# Side-chain preferences of a nanobody designed against a Parvarchaeota thioredoxin

The target is a thioredoxin from Candidatus Parvarchaeota, a member of a family of small redox proteins. The site runs from the end of a helix, through the following loop, onto the neighboring strands.

Target sequence: MAENLDESTFHQTLKDTDLALVDFWAEWCMPCKMLEPVLAEVEKEMSGKLKFFRLNVDENPNIASEYGIEGIPTLIVFKQGKPLNAIVGFRPKAQLEKDINESIN

Starting nanobody (VHH, 119 residues): QVQLQESGGGLVQAGGSLRLSCAASGIISNVFGMAWYRQTPGKQRERIAIIFRGGDTNYVDSVKGRFTISRDDAKNTMYLQMNSLIPEDTAVYYCNLFRIRGYGAENFWGRGTQVTVSS

Here is the predicted structure of the unmutated complex.
């Protein structure tokens, strides 16, 4: 299960993590809800490569603004706290795995 | 609509320097990042440097330590300082702006500027 981040934990947690994927989401976002089971499957297969986190943008608007996020779902891949790429919008499992692998390799 | 215009390309001897500029004529707030790509004939366009909204940067290994990406938000302009140029840096260089909106990513591209490094 992906760990929830907030304003107090976001930056330090990502800085302490080699590779991370953060799911930016909100309760009102139906495509975010559709992505949840896909992310769960991807996490099972890729947790050895990177850690999976979530950030609720309604509860943490300053973090979302920091990265210029004006649309969700957005997945951002980080290396030691620095962004590498973003994957925007719903993706089926195979495409999501491809996009993540391209971001980290 | 965002329009991007590169400048500063040209012919330079190996070991030399160039500074590329990318001016945006349409303002887009909250962009995720701005990047430089390059392309040689017969190859795919390669992202070589990116600067993110927060100021963090990333470079491909072939340009690390030689190229520096920066931005001047007051002038709505991004730069690429290219030092210690080698003939393998010869390419068309493209400015890119990457924005996250709605359910998709938007990419805006300049027309490109030629950099030619002679030996």

Residues are numbered sequentially along each chain, with no antibody numbering scheme. In the starting complex, the binder's CDR1 meets the target's Glu70, Ile76 and Ala86; CDR2 spans Ser65–Tyr67 and Lys82–Leu84; and CDR3 follows the Glu70 loop and covers Val88. All structures and outcomes here are computational predictions, untested by experiment. Each design carries one mutation relative to the parent sequence, meaning the best design up to that point.

## 1. R53K

Arg53, in the binder's CDR2, hydrogen-bonds to the backbone of the target's Ser65 and rests against Glu66 and Tyr67. Replacing it with lysine is predicted to stabilize the complex, and R53K enters the parent sequence.

Lysine keeps the hydrogen bond and the Glu66 contact but leaves Tyr67, while the binder's Asn30 loses its packing against the target's Glu70. A compact positive group may suit this acidic helix end, although the contacts do not explain the gain.

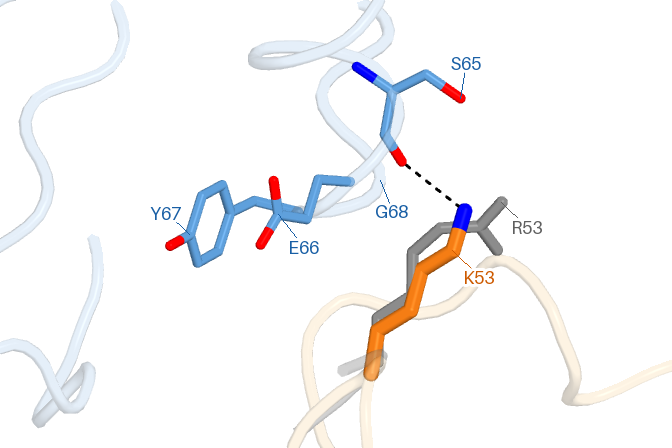
R53K beside the target's Ser65, Glu66, Tyr67 and Gly68, with the old side chain in gray, the new one in orange and target residues in blue. Each close-up shows one of several predicted models, with close polar atoms joined by dashes; the text goes by what most predictions agree on, which may be fewer bonds.

## 2. G54N

The adjacent binder residue, Gly54, has no persistent contact with the target. With asparagine here, predicted affinity increases, and the mutation is carried forward.

Asn54 lies against the target's Glu66 and hydrogen-bonds to it, and the binder's Lys53 regains contact with the target's Tyr67. The amide probably helps by supplying a polar partner where glycine had no side chain to offer.

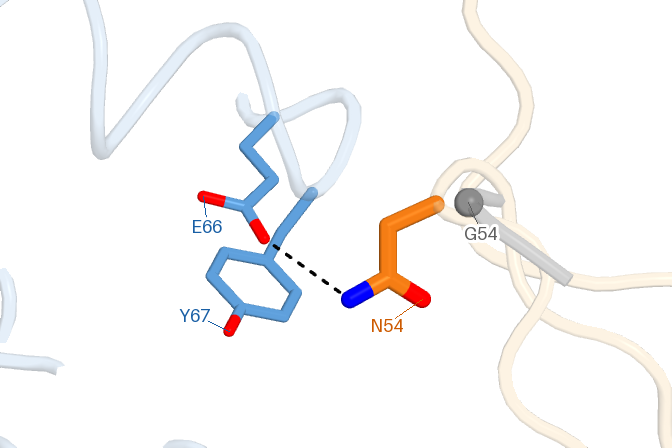
G54N with the target's Glu66 and Tyr67.

## 3. A105V

Ala105, in the binder's CDR3, sits against the target's Val88. Mutation to valine is predicted to destabilize the complex severely, so alanine stays.

Val105 still touches Val88, but the binder's Ile100 loses contact with the target's Ile69. Although two valines are chemically compatible, the added bulk may displace the CDR3 loop.

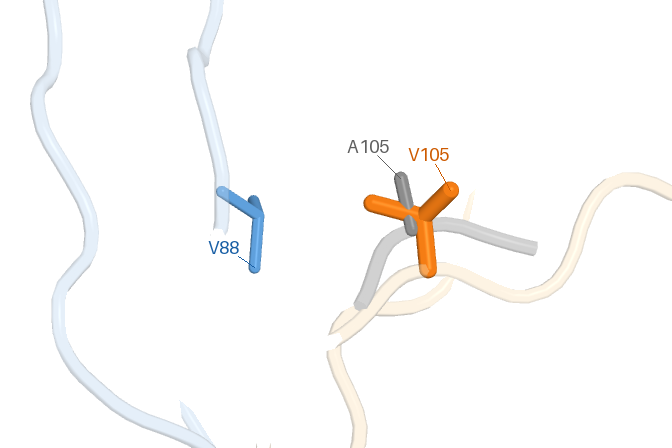
A105V next to the target's Val88.

## 4. N30I

In CDR1, the binder's Asn30 hydrogen-bonds to the target's Glu70. Isoleucine in its place leaves predicted affinity essentially unchanged and is not adopted.

Ile30 cannot form that bond and only grazes the target's Gly68. The salt bridge to Glu70 passes from the binder's Arg101 to its Arg99, and Lys53 gains a hydrogen bond to the target's Ser65. These rearrangements may compensate for the lost amide.

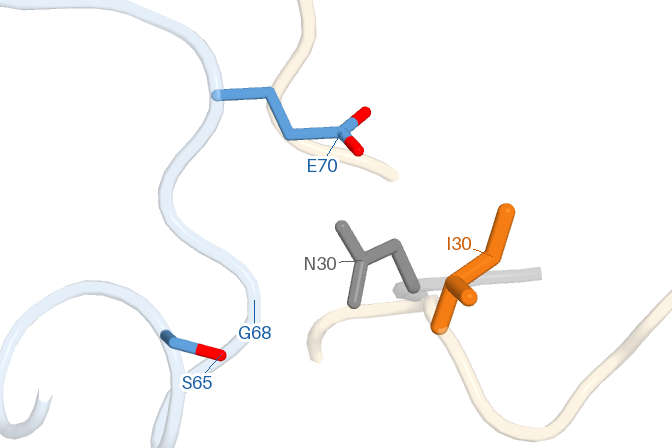
N30I with the target's Ser65, Gly68 and Glu70.

## 5. D56A

The binder's Asp56, in CDR2, leans on the target's Pro83. Shortening it to alanine is computed to be unfavorable, and the parent sequence stands.

Ala56 preserves the Pro83 contact. New hydrogen bonds even appear, from the backbone of the binder's Thr57 to the target's Lys82 and from Asn58 to the Pro83 backbone, and the binder's Lys53 gains packing against the target's Glu66. The penalty may reflect removal of a negative charge near Lys82, though no salt bridge is modelled there.

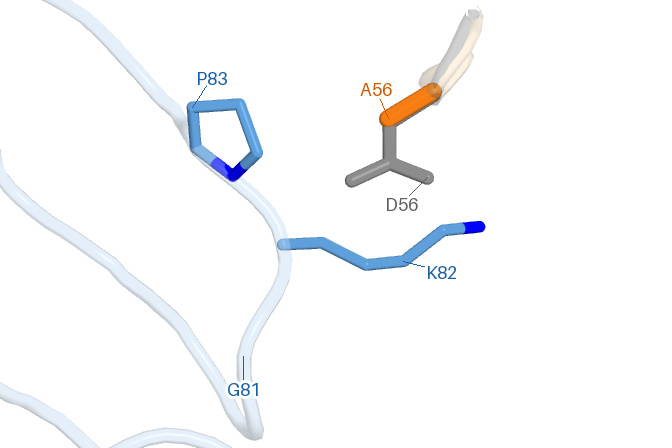
D56A with the target's Gly81, Lys82 and Pro83.

## 6. A105I

This design exchanges the binder's Ala105, which contacts the target's Val88, for isoleucine. Predicted affinity decreases sharply, and the mutation is discarded.

Ile105 also meets Val88, and no other contact changes to explain the drop. Together with valine, the result suggests that this position has little room for a branched side chain.

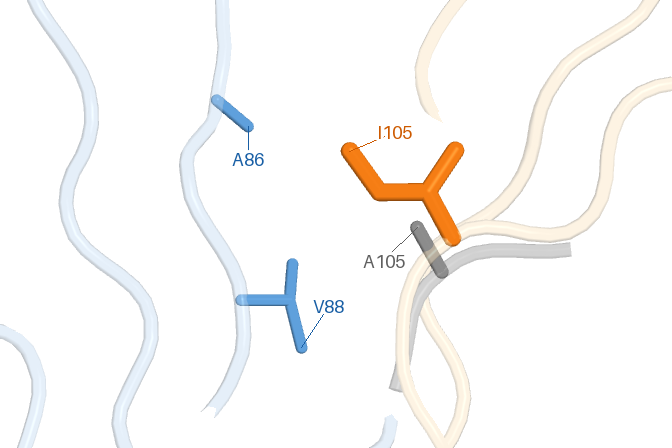
A105I with the target's Ala86 and Val88.

## 7. F98L

Phe98, in the binder's CDR3, lies against the target's Ala86. Mutation to leucine is computed to be roughly neutral, so phenylalanine is retained.

Leu98 makes no lasting contact with the target, and the binder's Ile100 loses touch with the target's Ile69. The ring at position 98 therefore appears to contribute little.

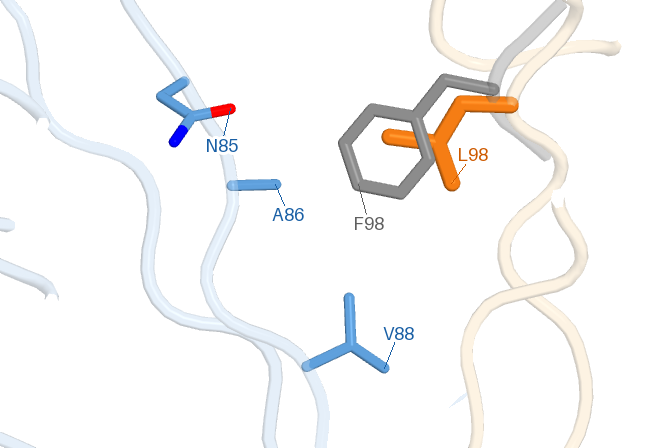
F98L with the target's Asn85, Ala86 and Val88.

## 8. F32L

The binder's Phe32, in CDR1, nestles among the target's Tyr67, Ile76, Asn85 and Ala86. Leucine here is predicted to destabilize the complex greatly and is rejected.

The variant cannot be placed on the target with confidence, so its contacts are unknown. A broad, flat ring probably bridges the helix and strands in a way that the smaller leucine cannot.

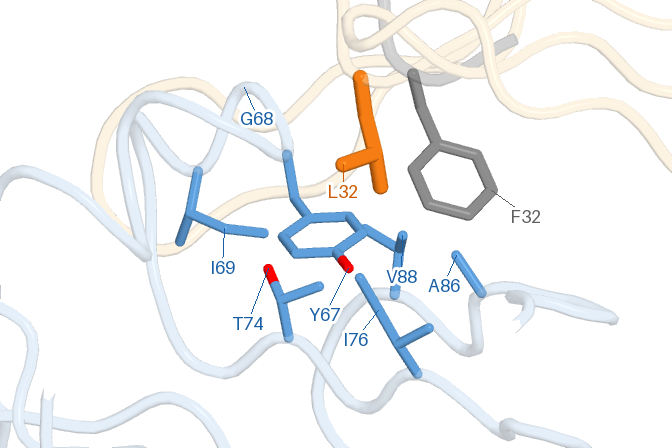
F32L with the target's Tyr67, Gly68, Ile69, Thr74, Ile76, Ala86 and Val88.

## 9. F52L

In CDR2, the binder's Phe52 covers the target's Pro83 and Leu84. Its replacement by leucine is computed to be highly unfavorable, leaving the parent sequence unchanged.

No reliable binding arrangement emerges. Aromatic rings often stack well against proline, and leucine may offer too little flat surface to do the same job.

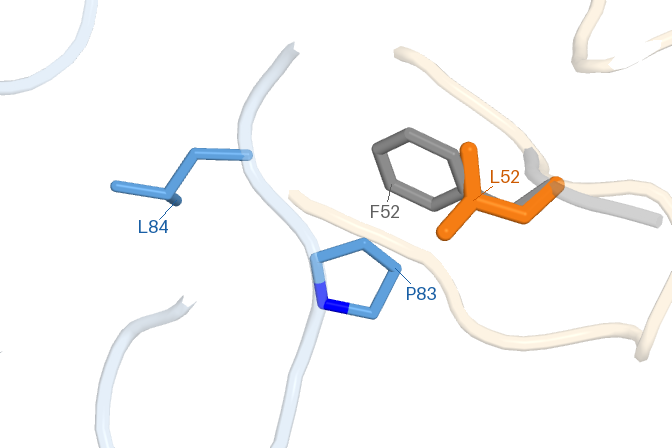
F52L, overlaid on the pose of the parent sequence, with the target's Pro83 and Leu84.

## 10. I100M

Ile100, in the binder's CDR3, fits against the target's Ile69, Gly71 and Val88. With methionine, predicted affinity decreases steeply, and isoleucine is kept.

The position of this variant on the target is uncertain. Methionine is also hydrophobic, but it is longer, unbranched and more flexible, which suggests that shape matters here.

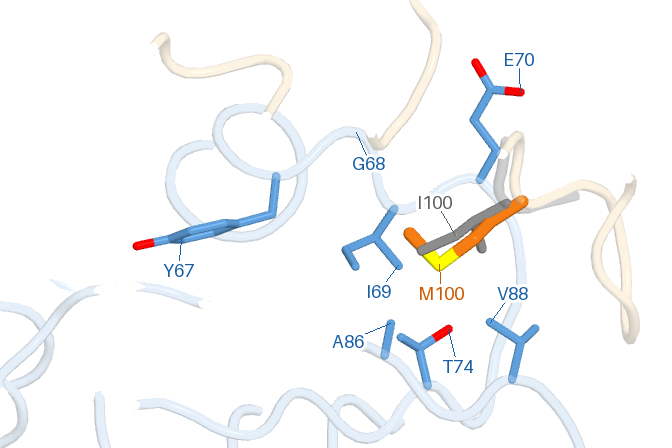
I100M with the target's Tyr67, Gly68, Ile69, Glu70, Thr74, Ala86 and Val88.

## 11. N58D

The binder's Asn58, in CDR2, only brushes the target's Leu84. Conversion to aspartate is predicted to destabilize the complex and is not carried forward.

Asp58 stays in marginal contact with Leu84, and the backbone of the binder's Thr57 gains a hydrogen bond to the target's Lys82. These contacts do not account for the loss. One possibility is the cost of holding an unpaired charge beside a nonpolar residue.

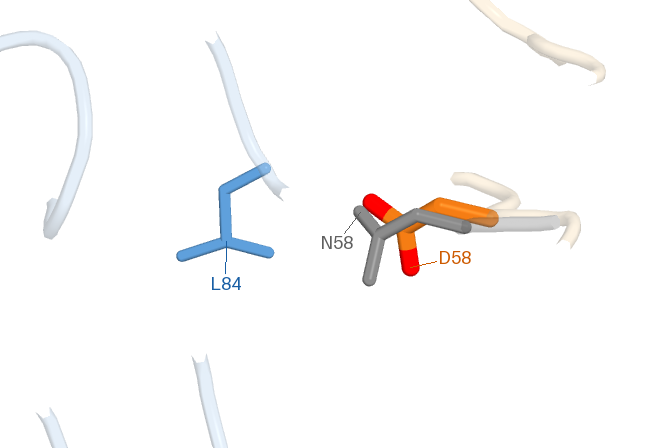
N58D next to the target's Leu84.

## 12. D56P

Here the binder's Asp56, which touches the target's Pro83, becomes proline. The mutation is computed to be strongly unfavorable, and aspartate remains.

Pro56 still meets Pro83, while the binder's Lys53 and Asn54 gain contacts with the target's Gly68 and Tyr67, respectively. Like alanine, proline removes the charge near the target's Lys82. It also constrains the backbone, which may explain the larger penalty.

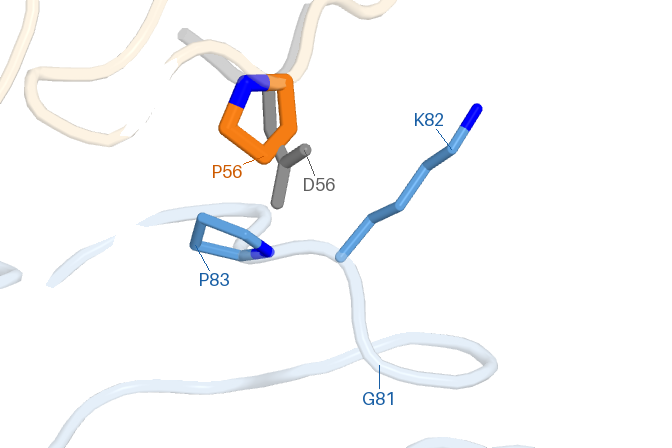
D56P with the target's Gly81, Lys82 and Pro83.

## 13. N54Y

The binder's Asn54, which touches and hydrogen-bonds to the target's Glu66, is changed to tyrosine. Predicted affinity decreases drastically, so asparagine is kept.

The modelled complex is too uncertain to assign contacts. Because glycine is tolerated and asparagine is preferred, the ring is probably too large for this turn, or holds its hydroxyl too far out to replace the amide.

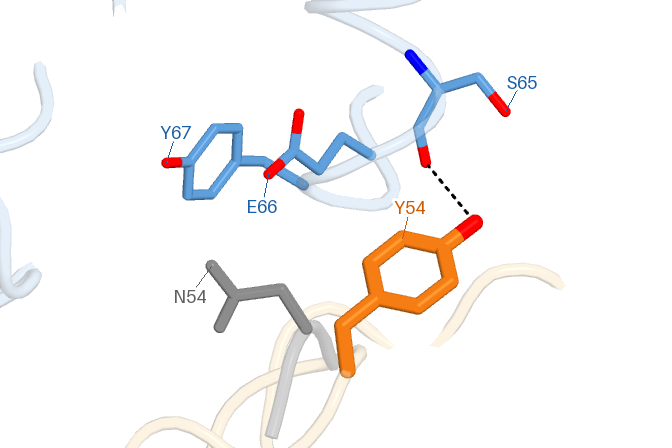
N54Y with the target's Ser65, Glu66 and Tyr67.

## 14. I100V

Valine shortens the binder's Ile100, the neighbor of the target's Ile69, Gly71 and Val88, by one carbon. This mutation is predicted to destabilize the complex substantially and is dropped.

Val100 retains those neighbors and forms a backbone-to-backbone hydrogen bond with the target's Glu70, while the binder's Lys53 reaches the target's Gly68. The contacts alone give no reason for so large a loss. Considered with methionine, the result suggests that both the volume and the branching of isoleucine are needed.

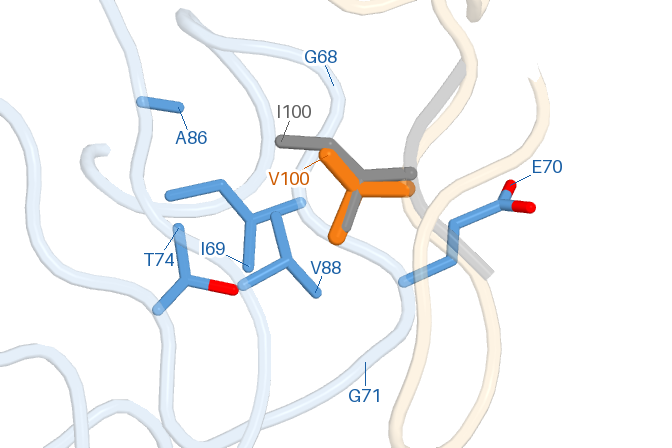
I100V with the target's Gly68, Ile69, Glu70, Gly71, Thr74, Ala86 and Val88.

## 15. A105G

Glycine removes the methyl group with which the binder's Ala105 contacts the target's Val88. The mutation is computed to be favorable and joins the parent sequence.

Gly105 scarcely reaches Val88, but the binder's Ile100 gains contact with the target's Thr74 and a backbone-to-backbone hydrogen bond with Gly71. In exchange, the binder's Phe98 leaves the target's Ala86, and Gly102 loses a backbone hydrogen bond to the target's Glu70. Less bulk or greater flexibility probably lets CDR3 seat Ile100 more closely, consistent with the penalties for valine and isoleucine at position 105.

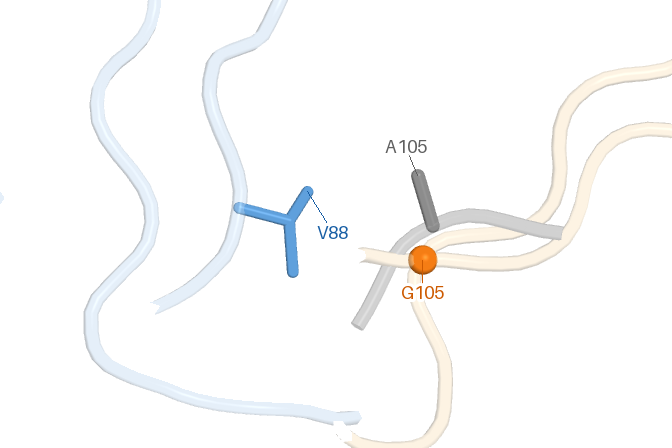
A105G next to the target's Val88.

## 16. G104R

The binder's Gly104, in CDR3, lies just within reach of the target's Val88 and Arg91. Arginine has no appreciable effect on predicted affinity, and glycine stays.

Arg104 rests against Arg91, bringing like charges close together. The added packing and the repulsion may roughly cancel.

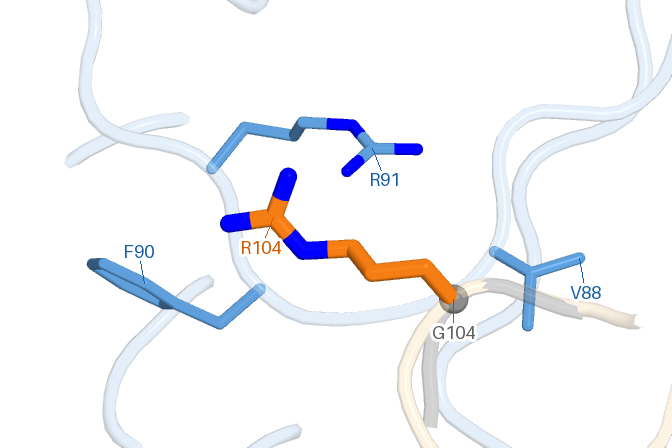
G104R with the target's Val88, Phe90 and Arg91.

## 17. F52Y

Tyrosine adds a hydroxyl to the binder's Phe52, whose ring lies on the target's Pro83 and Leu84. Predicted affinity decreases, and phenylalanine is retained.

Tyr52 hydrogen-bonds to the backbone of Pro83 and Leu84, and the binder's Asn58 also bonds to the Pro83 backbone. The ring still covers Pro83 but no longer Leu84. The polar contacts apparently fail to repay the lost packing and the cost of stripping water from the hydroxyl. The penalty is milder than with leucine, consistent with a preference for a ring.

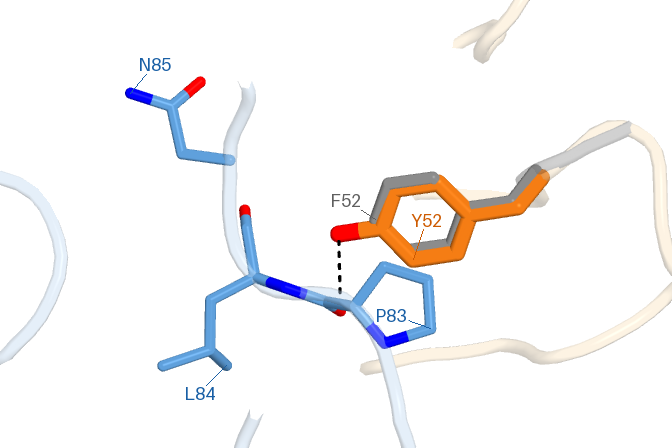
F52Y with the target's Pro83, Leu84 and Asn85.

## Final design

The best design overall is design 15, which combines R53K, G54N and A105G. Its predicted affinity is far higher than that of the starting nanobody, and its interface is modelled with confidence.

Final sequence: QVQLQESGGGLVQAGGSLRLSCAASGIISNVFGMAWYRQTPGKQRERIAIIFKNGDTNYVDSVKGRFTISRDDAKNTMYLQMNSLIPEDTAVYYCNLFRIRGYGGENFWGRGTQVTVSS

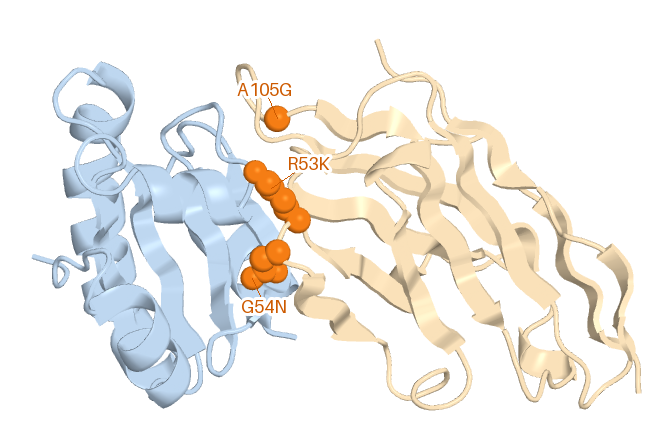
The whole final complex, with the target in pale blue, the binder in pale orange and side chains that differ from the start as orange spheres.

## What the target wants from a binder

The predictions favor an interface built on closely fitted hydrophobic side chains. The binder's Phe32 sits among the target's Tyr67, Ile76, Asn85 and Ala86, and Phe52 covers Pro83 and Leu84. The binder's Ile100 fits against the target's Ile69, Thr74 and Val88 while pairing its backbone with Glu70 and Gly71. Every replacement tried at these positions lowers predicted affinity, however conservative.

Around this core, the predictions favor polar residues: Lys53 and the small hydrogen-bonding Asn54 at the target's Ser65–Tyr67 helix end, Asp56 near the target's Lys82, and neutral Asn58 over aspartate. The binder's Arg47 bonds to the target's Leu84 backbone and Arg101 forms a salt bridge with Glu70, but neither was varied. Binder positions 30, 98 and 104 each tolerate the one alternative tried.

At binder position 105, the predictions favor glycine and strongly disfavor branched side chains. They also argue against tyrosine at 54 and proline at 56. Extra contacts alone are a poor guide on this surface, since several designs gain hydrogen bonds while losing predicted affinity.